# Editing an antibody Fv against a DUF3127 domain-containing protein

A surface that mixes charged and aromatic side chains asks two things of a binder: it must cover the nonpolar rings, and it must leave the neighbouring charges paired or solvated. The site examined here, on a DUF3127 domain-containing protein from Gammaproteobacteria, posed this problem with lysine, arginine, phenylalanine and tryptophan on its strands. All structures and binding effects described here were computed rather than measured.

Target sequence: MAYQASGRLHKIFDTEQKSANFQAREFVIEVQDGQYPQMIKFQLVQDKCNLIDGFSEGDMIDVDFDLRGREWNERFFTNLQAWRISHAGEASGGGAASGAASGPASGAAPAGGGAASGDFDDDIPF

Starting Fv: VH: EVQLVESGGGLVQPGGSLRLSCAASGFTFSDSVMNWVRQAPGKGLEWVGFIVELDGKVTTEYSTSVKGRFTISRDNSKNTLYLQMNSLRAEDTAVYYCARNLEPPMIEFWGQGTLVTVSS VL: DIQMTQSPSSLSASVGDRVTITCRASSSVQEVHWYQQKPGKAPKLLIYDTRYRMSGVPSRFSGSGSGTDYTLTISSLQPEDFATYYCQQHSSTSTTFGQGTKLEIK

Modelled complex:
């Protein structure tokens, strides 16, 4: 299931080499929820870690992501796993200069919001 | 570089006890989920148990095959994981691996193993 | 504990063959991970969360499945692929590995 969120790129962390064969990188966007900004953390994994290289803190961006979650030891671990990043207004859904998050309703409501079509080759249908 | 080095294996009689150690380096030990996994000669992998500290609370879990007989502990000041094995049985004969999760529940980092032989 | 049963237990195949290894859980699980182990070596995580390859894992390796039935497929065997393969599941209280599938050169 594919989702989109838009906001101001607030923080870019360094790529963490978690093992010889696995790397991850985190970044945070500020999403405006009326008068209450939300600091939303996303994760990039493997070769997707480079997707943020063309962006700077302060940029308005659109993030396409998956909900990734695991249950372990009666605990739940959730990551917003990004697979595409664009400057606001570059994607077909238009940028959210307001920083509003697009949830399942936005991914379900807009035609072509794009669900993943099987295993990805770095591309997701819009 | 993550390194895990097991020690303390050897020959022990059924009903006996043995304590394994795992010296860890190259990562923040106190924040890690640590596992023991064993492999009987010529057989498959068997998870033994894990230890983790979450929200200031130490949690351990064990496979049903060892629960009540084995105890996992850690000493964060020495970066060392332990496996205390009591009431040993012949079926406990295995190479014992110390292992660290990449992310729960994925196990990525493994030591070289230490052999425990339980024989009368 | 959830039991993981792999099929086949062993398999002989030639370089270039397509191989499928299956893993069946005794009850529904969320994800399965696949490990490769060569003699005298510790296991190596190959596929995580059912279908995602670790870095450096060739694209000939793929994973799929849901619920109780999971598969690892090697689309064109290479000499370095002869090893034992394990599936792994986790639950809220335990972790279990399948019994392994030994893949040998024919």
């Amino acid at each position: 299931m594919a989702y989109q969120a838009s906001g101001r790129l607030h923080k870019i962390f360094d790529t963490e080499q978690k093992s010889a064969n696995f790397q991850a990188r985190e970044f945070v966007i500020e999403v405006q929820d009326g008068q209450y900004p939300q600091m939303i953390k996303f994760q990039l994994v493997q070769d997707k870690c480079n997707l943020i290289d063309g962006f700077s803190e302060g940029d308005m961006i659109d993030v396409d992501f998956d909900l990734r979650g695991r249950e372990w030891n009666e605990r739940f671990f959730t990551n917003l796993q990004a697979w595409r990043i664009s400057h606001a207004g570059e994607a077909s859904g238009g940028g959210a200069a307001s920083g509003a998050a697009s949830g399942p309703a936005s991914g379900a409501a807009p035609a072509g919001g794009g669900a993943a079509s099987g295993d990805f080759d770095d591309d997701i249908p819009f | 570089e993550v390194q895990l080095v097991e020690s303390g294996g050897g020959l022990v009689q059924p009903g006996g006890s043995l304590r394994l150690s795992c010296a860890a380096s190259g990562f923040t030990f106190s924040d890690s989920v640590m596992n023991w996994v064993r492999q009987a000669p010529g057989k498959g992998l068997e998870w033994v148990g894990f230890i983790v500290e979450l929200d200031g609370k130490v949690t351990t879990e064990y496979s049903t095959s060892v629960k009540g007989r084995f105890t996992i502990s850690r000493d964060n000041s020495k970066n060392t994981l332990y496996l205390q094995m009591n009431s040993l049985r012949a079926e406990d004969t295995a190479v014992y691996y110390c292992a660290r999760n990449l992310e729960p529940p994925m196990i990525e980092f493994w030591g070289q193993g230490t052999l425990v032989t339980v024989s009368s | 504990d959830i039991q993981m049963t792999q099929s086949p237990s062993s398999l002989s195949a030639s370089v270039g063959d397509r191989v499928t290894i299956t893993c069946r859980a005794s009850s529904s699980v969320q994800e399965v991970h696949w490990y490769q182990q060569k003699p005298g070596k510790a296991p190596k995580l190959l596929i995580y969360d059912t279908r995602y390859r670790m870095s450096g894992v060739p694209s000939r390796f793929s994973g799929s499945g849901s619920g109780t039935d999971y598969t690892l497929t090697i689309s064109s065997l290479q000499p370095e692929d002869f090893a034992t393969y394990y599936c792994q599941q986790h639950s809220s209280t335990s972790t279990t590995f399948g019994q392994g599938t030994k893949l040998e050169i024919k």

HC and LC mark the binder's heavy and light chains, and residues without either label belong to the target. Numbering is sequential along each chain.

In the starting design, which served as the first lead, HC Pro104, HC Pro105 and their neighbours surrounded Trp72, while HC Leu102, LC Tyr48 and LC Met54 covered Phe22. HC Glu103 formed salt bridges with Lys18 and Arg70, and LC Asp49 with Arg68 and Arg70.

## 1. HC P104N + HC M106Y + LC R51Y + LC Y52D

Computed binding fell sharply with these edits. The replaced CDR-H3 residues had rested on Trp72 and Arg70, and both CDR-L2 residues had faced Arg68. Removing a positive charge and adding a negative one should suit an arginine, but the candidate could not be placed reliably, leaving the cause unresolved.

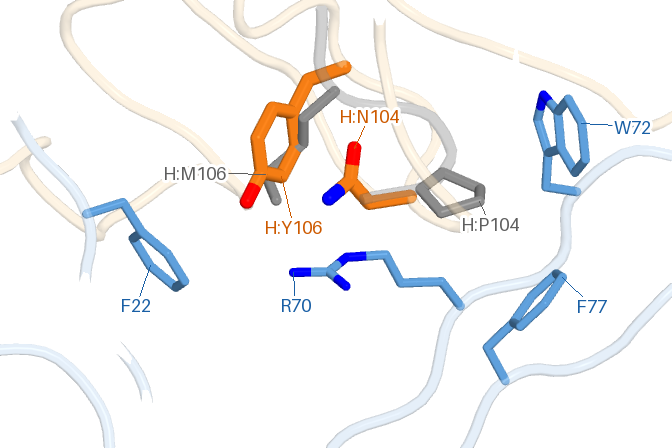
HC P104N + HC M106Y are overlaid on the earlier pose near Arg70 and Trp72, with old side chains gray, new ones orange and target residues blue. Here and below, any dashes link polar atoms that lie close in one sampled model; a bond that most other predictions lack is treated as absent in the text.

## 2. LC Y48M + LC M54L

This candidate was far less likely to bind, by the model. Framework residue LC Tyr48 had touched Phe22, as had LC Met54 in CDR-L2, which also reached Asn21. No dependable pose emerged. Since both replacements were hydrophobic, this patch may require a particular shape as well.

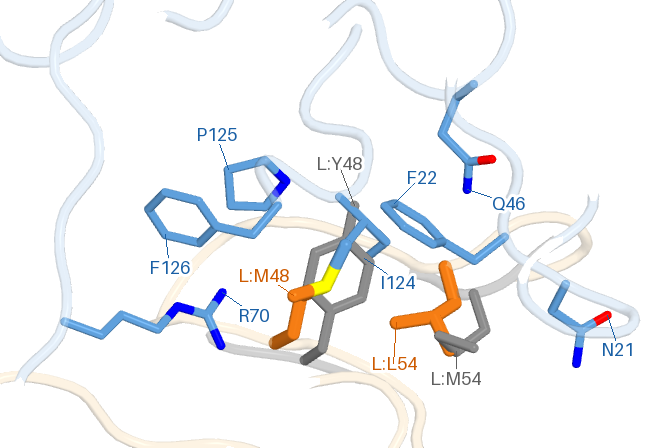
LC Y48M + LC M54L are shown with Asn21, Phe22 and Gln46.

## 3. HC P104F + HC P105F

Replacing both CDR-H3 prolines with phenylalanine raised computed binding, and the candidate became the current lead. Both prolines had lain against Trp72. In a shifted pose, the new rings met Phe126, the target's last residue, and HC Phe104 also lay along Arg70. Elsewhere, HC Met106 gained Phe22 and HC Val33 left Trp72. Aromatic packing with the target's tail plausibly supplied the gain.

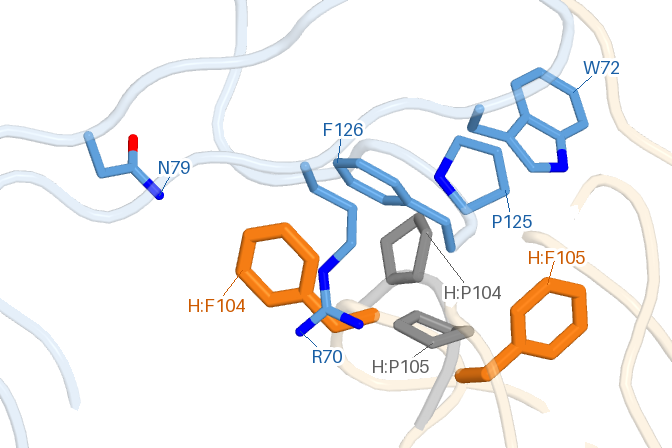
HC P104F + HC P105F appear with Arg70, Trp72 and Phe126, the old binder overlaid on the new pose.

## 4. HC F104P + LC E31D

Computed binding was essentially unchanged, so the current lead stood. The pose moved again, and HC Pro104 exchanged Arg70 and Phe126 for Trp72 and Phe77. The shorter LC Asp31 lost Arg70, which HC Phe105 now touched. This suggested that HC Phe105 mattered more than HC Phe104 to the preceding gain.

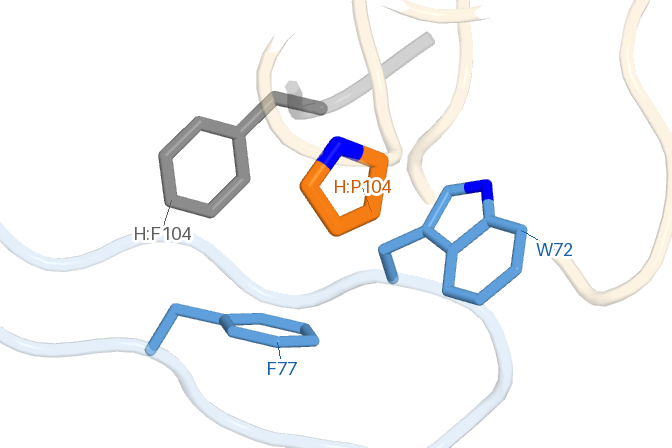
HC F104P appears with Trp72 and Phe77, the old binder overlaid on the new pose.

## 5. HC F29S + HC D31N + HC V33A + LC T50N

Computed binding went up, and all four edits were carried forward. In CDR-H1, HC Ala33 met Phe126 where valine had met Pro125, and HC Asn31 grazed Asp119 and Phe120. The other edited positions had no persistent contact before or after. HC Val52 and HC Leu54 also reached Phe126, although HC Phe104 stopped packing there, and LC Glu31 gained a salt bridge to Arg70. The smaller alanine may have made room for the terminal ring, but no edit was isolated.

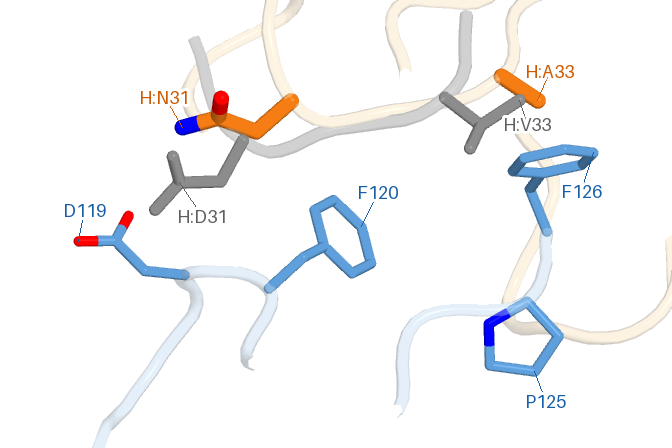
HC V33A + HC D31N are shown with Asp119, Phe120, Pro125 and Phe126.

## 6. HC E103L + HC F104M

These CDR-H3 edits caused a large drop in computed binding. HC Leu103 still touched Lys18 but could not replace the glutamate's salt bridge, and it lost Phe22. HC Met104 stayed on Arg70, yet the backbone hydrogen bonds from HC positions 104 and 105 to Phe126 disappeared. Any of these losses could have contributed.

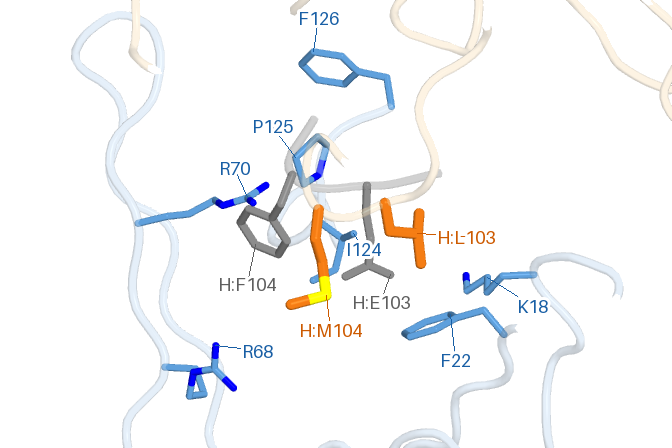
HC E103L + HC F104M are drawn with Lys18, Phe22, Arg70 and Phe126.

## 7. HC D55K + HC L102V + HC F104M + LC S91G

By the model, this candidate was less likely to bind. The charge reversal in CDR-H2 replaced a salt bridge to Arg75 with likely repulsion, which a new bridge to Asp122 may not have offset. HC Met104 hydrogen-bonded through its backbone to Arg70 instead of Phe126. HC Val102 retained Lys18 and Phe22, and LC position 91 remained peripheral.

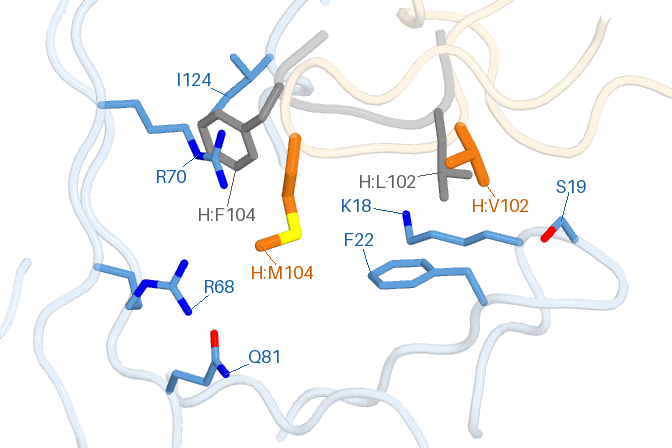
HC L102V + HC F104M are shown with Lys18, Phe22 and Arg70.

## 8. HC N101D + HC F105Y

Computed binding went down steeply. HC Tyr105 kept Trp72 and hydrogen-bonded to it, but gave up the phenylalanine's packing and backbone bond with Phe126. HC Asp101 stayed against Phe126, possibly bringing its charge near the terminal carboxylate. HC Leu54 and HC Phe104 also lost Phe126, suggesting a loosened tail.

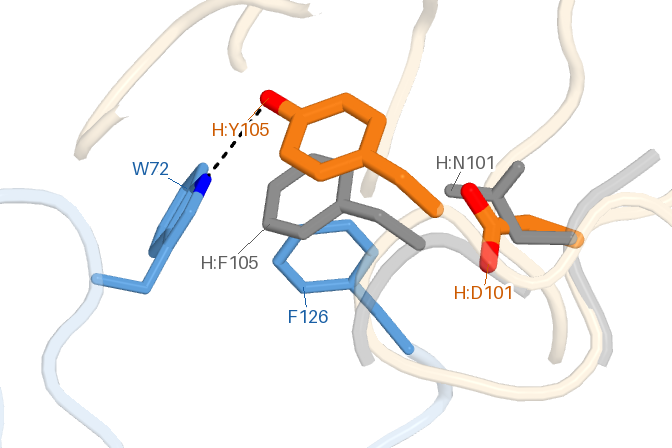
HC N101D + HC F105Y appear with Trp72 and Phe126.

## 9. LC D49N + LC S91Q

This pair lowered computed binding. LC Asp49 had formed a salt bridge with Arg68, which the neutral asparagine only brushed, and LC Gln91 lost the serine's marginal contact with Trp72. LC Glu31 picked up a bridge to Arg68, apparently without making good these losses or the separation of HC Phe105 from Trp72.

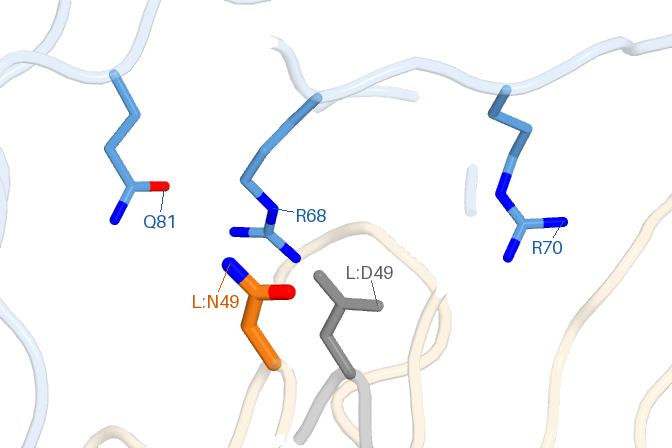
LC D49N is drawn with Arg68, Arg70 and Gln81.

## 10. HC A33V + HC F105P

Restoring these starting residues made binding much less likely, by the model. Both positions had supported Phe126, and HC Phe105 had also touched Trp72. No reliable pose was obtained, but valine could have crowded the terminal ring, and proline has neither an aromatic face nor a backbone NH to donate.

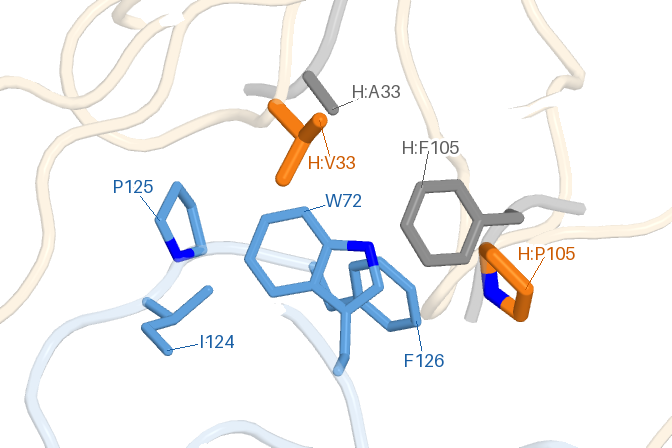
HC A33V + HC F105P are shown with Trp72, Pro125 and Phe126.

## 11. HC T59Q + HC L102M

A large fall in computed binding followed these edits. HC Gln59 kept Trp72 and added a hydrogen bond to Asn73, while HC Met102 kept Lys18 and Phe22. Packing was lost between HC Phe105 and Trp72 and between LC Glu31 and Arg70, but the contacts did not readily explain so large an effect.

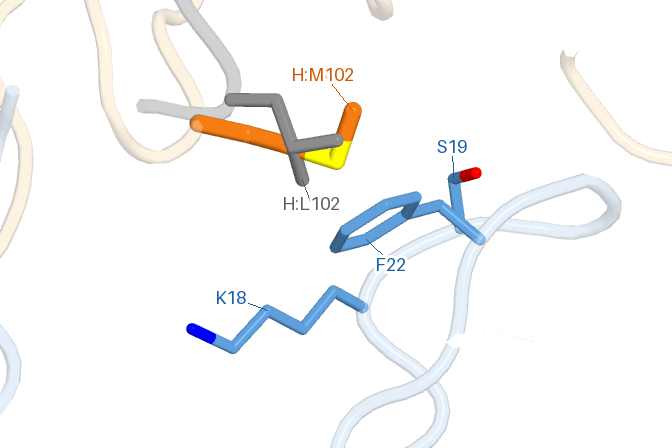
HC L102M appears with Lys18, Ser19 and Phe22.

## 12. HC N31D + HC F104P + LC E31D + LC S91T

Computed binding dropped far below that of the current lead, and no trustworthy pose remained. HC Phe104 had engaged Arg70 and the Phe126 backbone, and LC Glu31 had paired with Arg70, whereas the other positions were marginal. HC F104P + LC E31D had been tolerated in candidate 4, so either the accompanying edits mattered or the newer interface depended more on these residues.

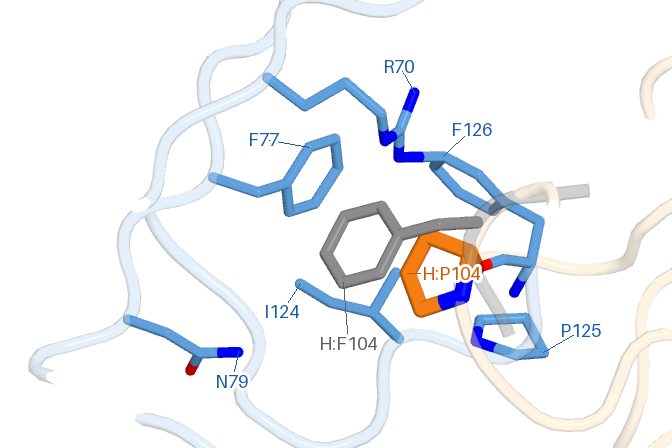
HC F104P is shown with Arg70, Phe77 and Phe126.

## 13. HC N31D + HC L54I + HC F104P + LC E31D

This combination, too, was far less likely to bind by the model and could not be positioned with confidence. HC Leu54 had touched Trp72, Arg75 and Phe126, and a β-branched isoleucine might fit there poorly. However, the three edits shared with candidate 12 offered a simpler explanation, including an acid returned to the vicinity of Asp119.

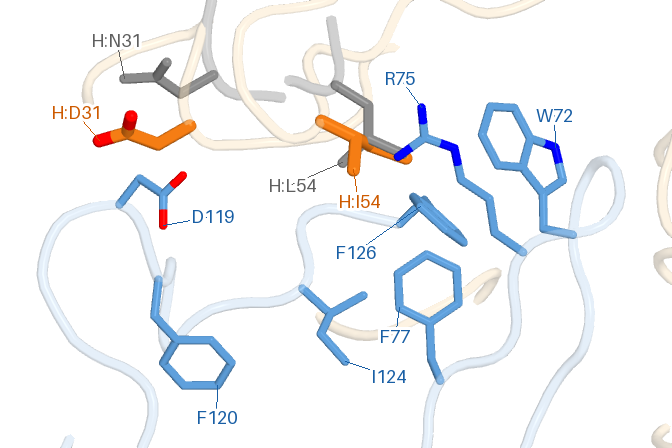
HC N31D + HC L54I are drawn with Trp72, Arg75, Asp119 and Phe126.

## 14. HC F104N + HC F105W

Computed binding rose, making this candidate the current lead. HC Asn104 preserved the Arg70 contact and the backbone bond to Phe126, and added hydrogen bonds to Asp123 and the Ile124 backbone. HC Trp105 kept Trp72 and Phe126 while its larger ring reached Ile124. Together they appeared to hold a longer stretch of the tail. HC Asn104 had also occurred in candidate 1, so any benefit probably depended on its neighbours.

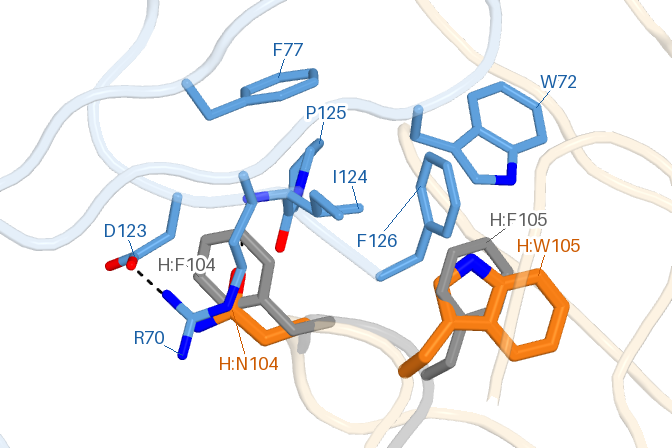
HC F104N + HC F105W appear with Arg70, Trp72, Asp123, Ile124 and Phe126.

## 15. HC N104F + LC Y48W

With these edits, computed binding went down. HC Phe104 retained only the backbone bond to Phe126, and HC Trp105 lost Ile124. LC Trp48 kept Phe22 and added Val45, but the adjacent LC Asp49 lost its bridge to Arg70. The result fitted a role for the asparagine's hydrogen bonds, although the bulkier framework residue may have shared the cost.

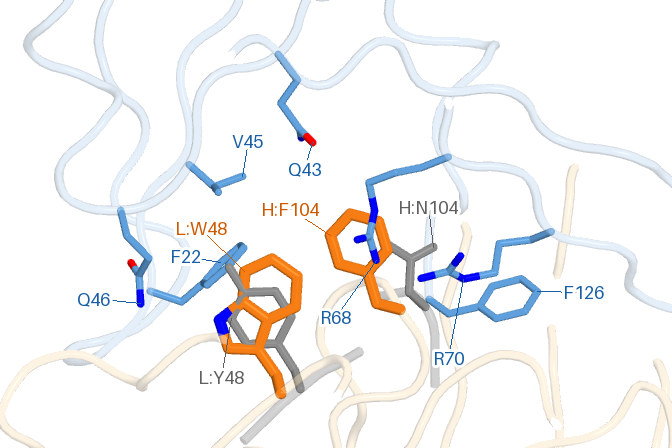
HC N104F + LC Y48W are shown with Phe22, Val45, Arg70 and Phe126.

## 16. HC V52L + HC F109L

The two leucines left the candidate much less likely to bind, by the model. HC Val52 had touched Trp72 and Phe126, and HC Phe109 had rested on Ser19. A longer side chain at HC position 52 might have crowded the rings, but without a credible pose neither edit could be singled out.

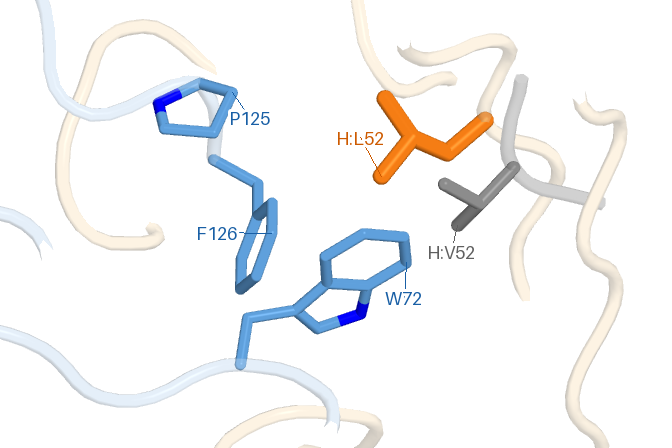
HC V52L is drawn with Trp72, Pro125 and Phe126.

## The final design and the target's preferences

Candidate 14 was the best overall, carrying HC F29S + HC D31N + HC V33A + HC P104N + HC P105W + LC T50N. Its computed binding was far above that of the start, and its interface was predicted with moderate confidence.

Final Fv: VH: EVQLVESGGGLVQPGGSLRLSCAASGFTSSNSAMNWVRQAPGKGLEWVGFIVELDGKVTTEYSTSVKGRFTISRDNSKNTLYLQMNSLRAEDTAVYYCARNLENWMIEFWGQGTLVTVSS VL: DIQMTQSPSSLSASVGDRVTITCRASSSVQEVHWYQQKPGKAPKLLIYDNRYRMSGVPSRFSGSGSGTDYTLTISSLQPEDFATYYCQQHSSTSTTFGQGTKLEIK

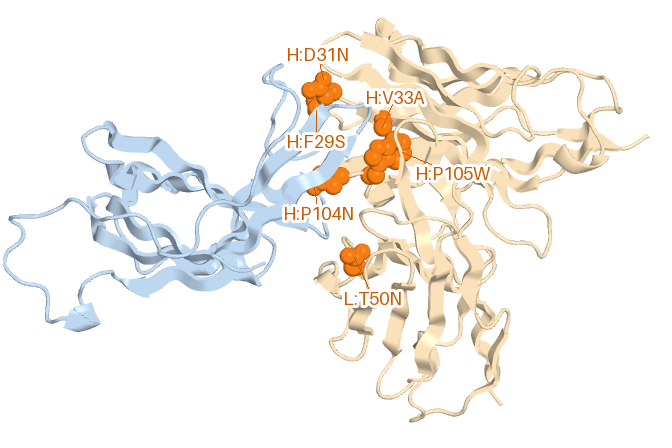
The final complex is shown with the target pale blue, the binder pale orange and side chains that differ from the start as orange spheres.

The predictions favored a binder that held the target's tail as well as its strands. This meant phenylalanine or tryptophan at HC 105 against Trp72 and Phe126, with the best result when tryptophan accompanied a hydrogen-bonding asparagine at HC 104. Small HC Ala33, aliphatic HC Val52 and HC Leu54, and neutral HC Asn101 completed the setting for Phe126. They also favored keeping acids opposite the basic residues: HC Glu103 at Lys18, HC Asp55 at Arg75, LC Asp49 at Arg68 and Arg70, and LC Glu31 at Arg70. HC Leu102, LC Tyr48 and LC Met54 remained the preferred cover for Phe22.

Because edits always came in groups, these assignments were inferences. With that limit, the predictions argued against neutralizing or reversing those acids, returning proline to HC 104 or 105 once the tail was enclosed, and assuming that hydrophobic residues around Phe22 or Phe126 were interchangeable.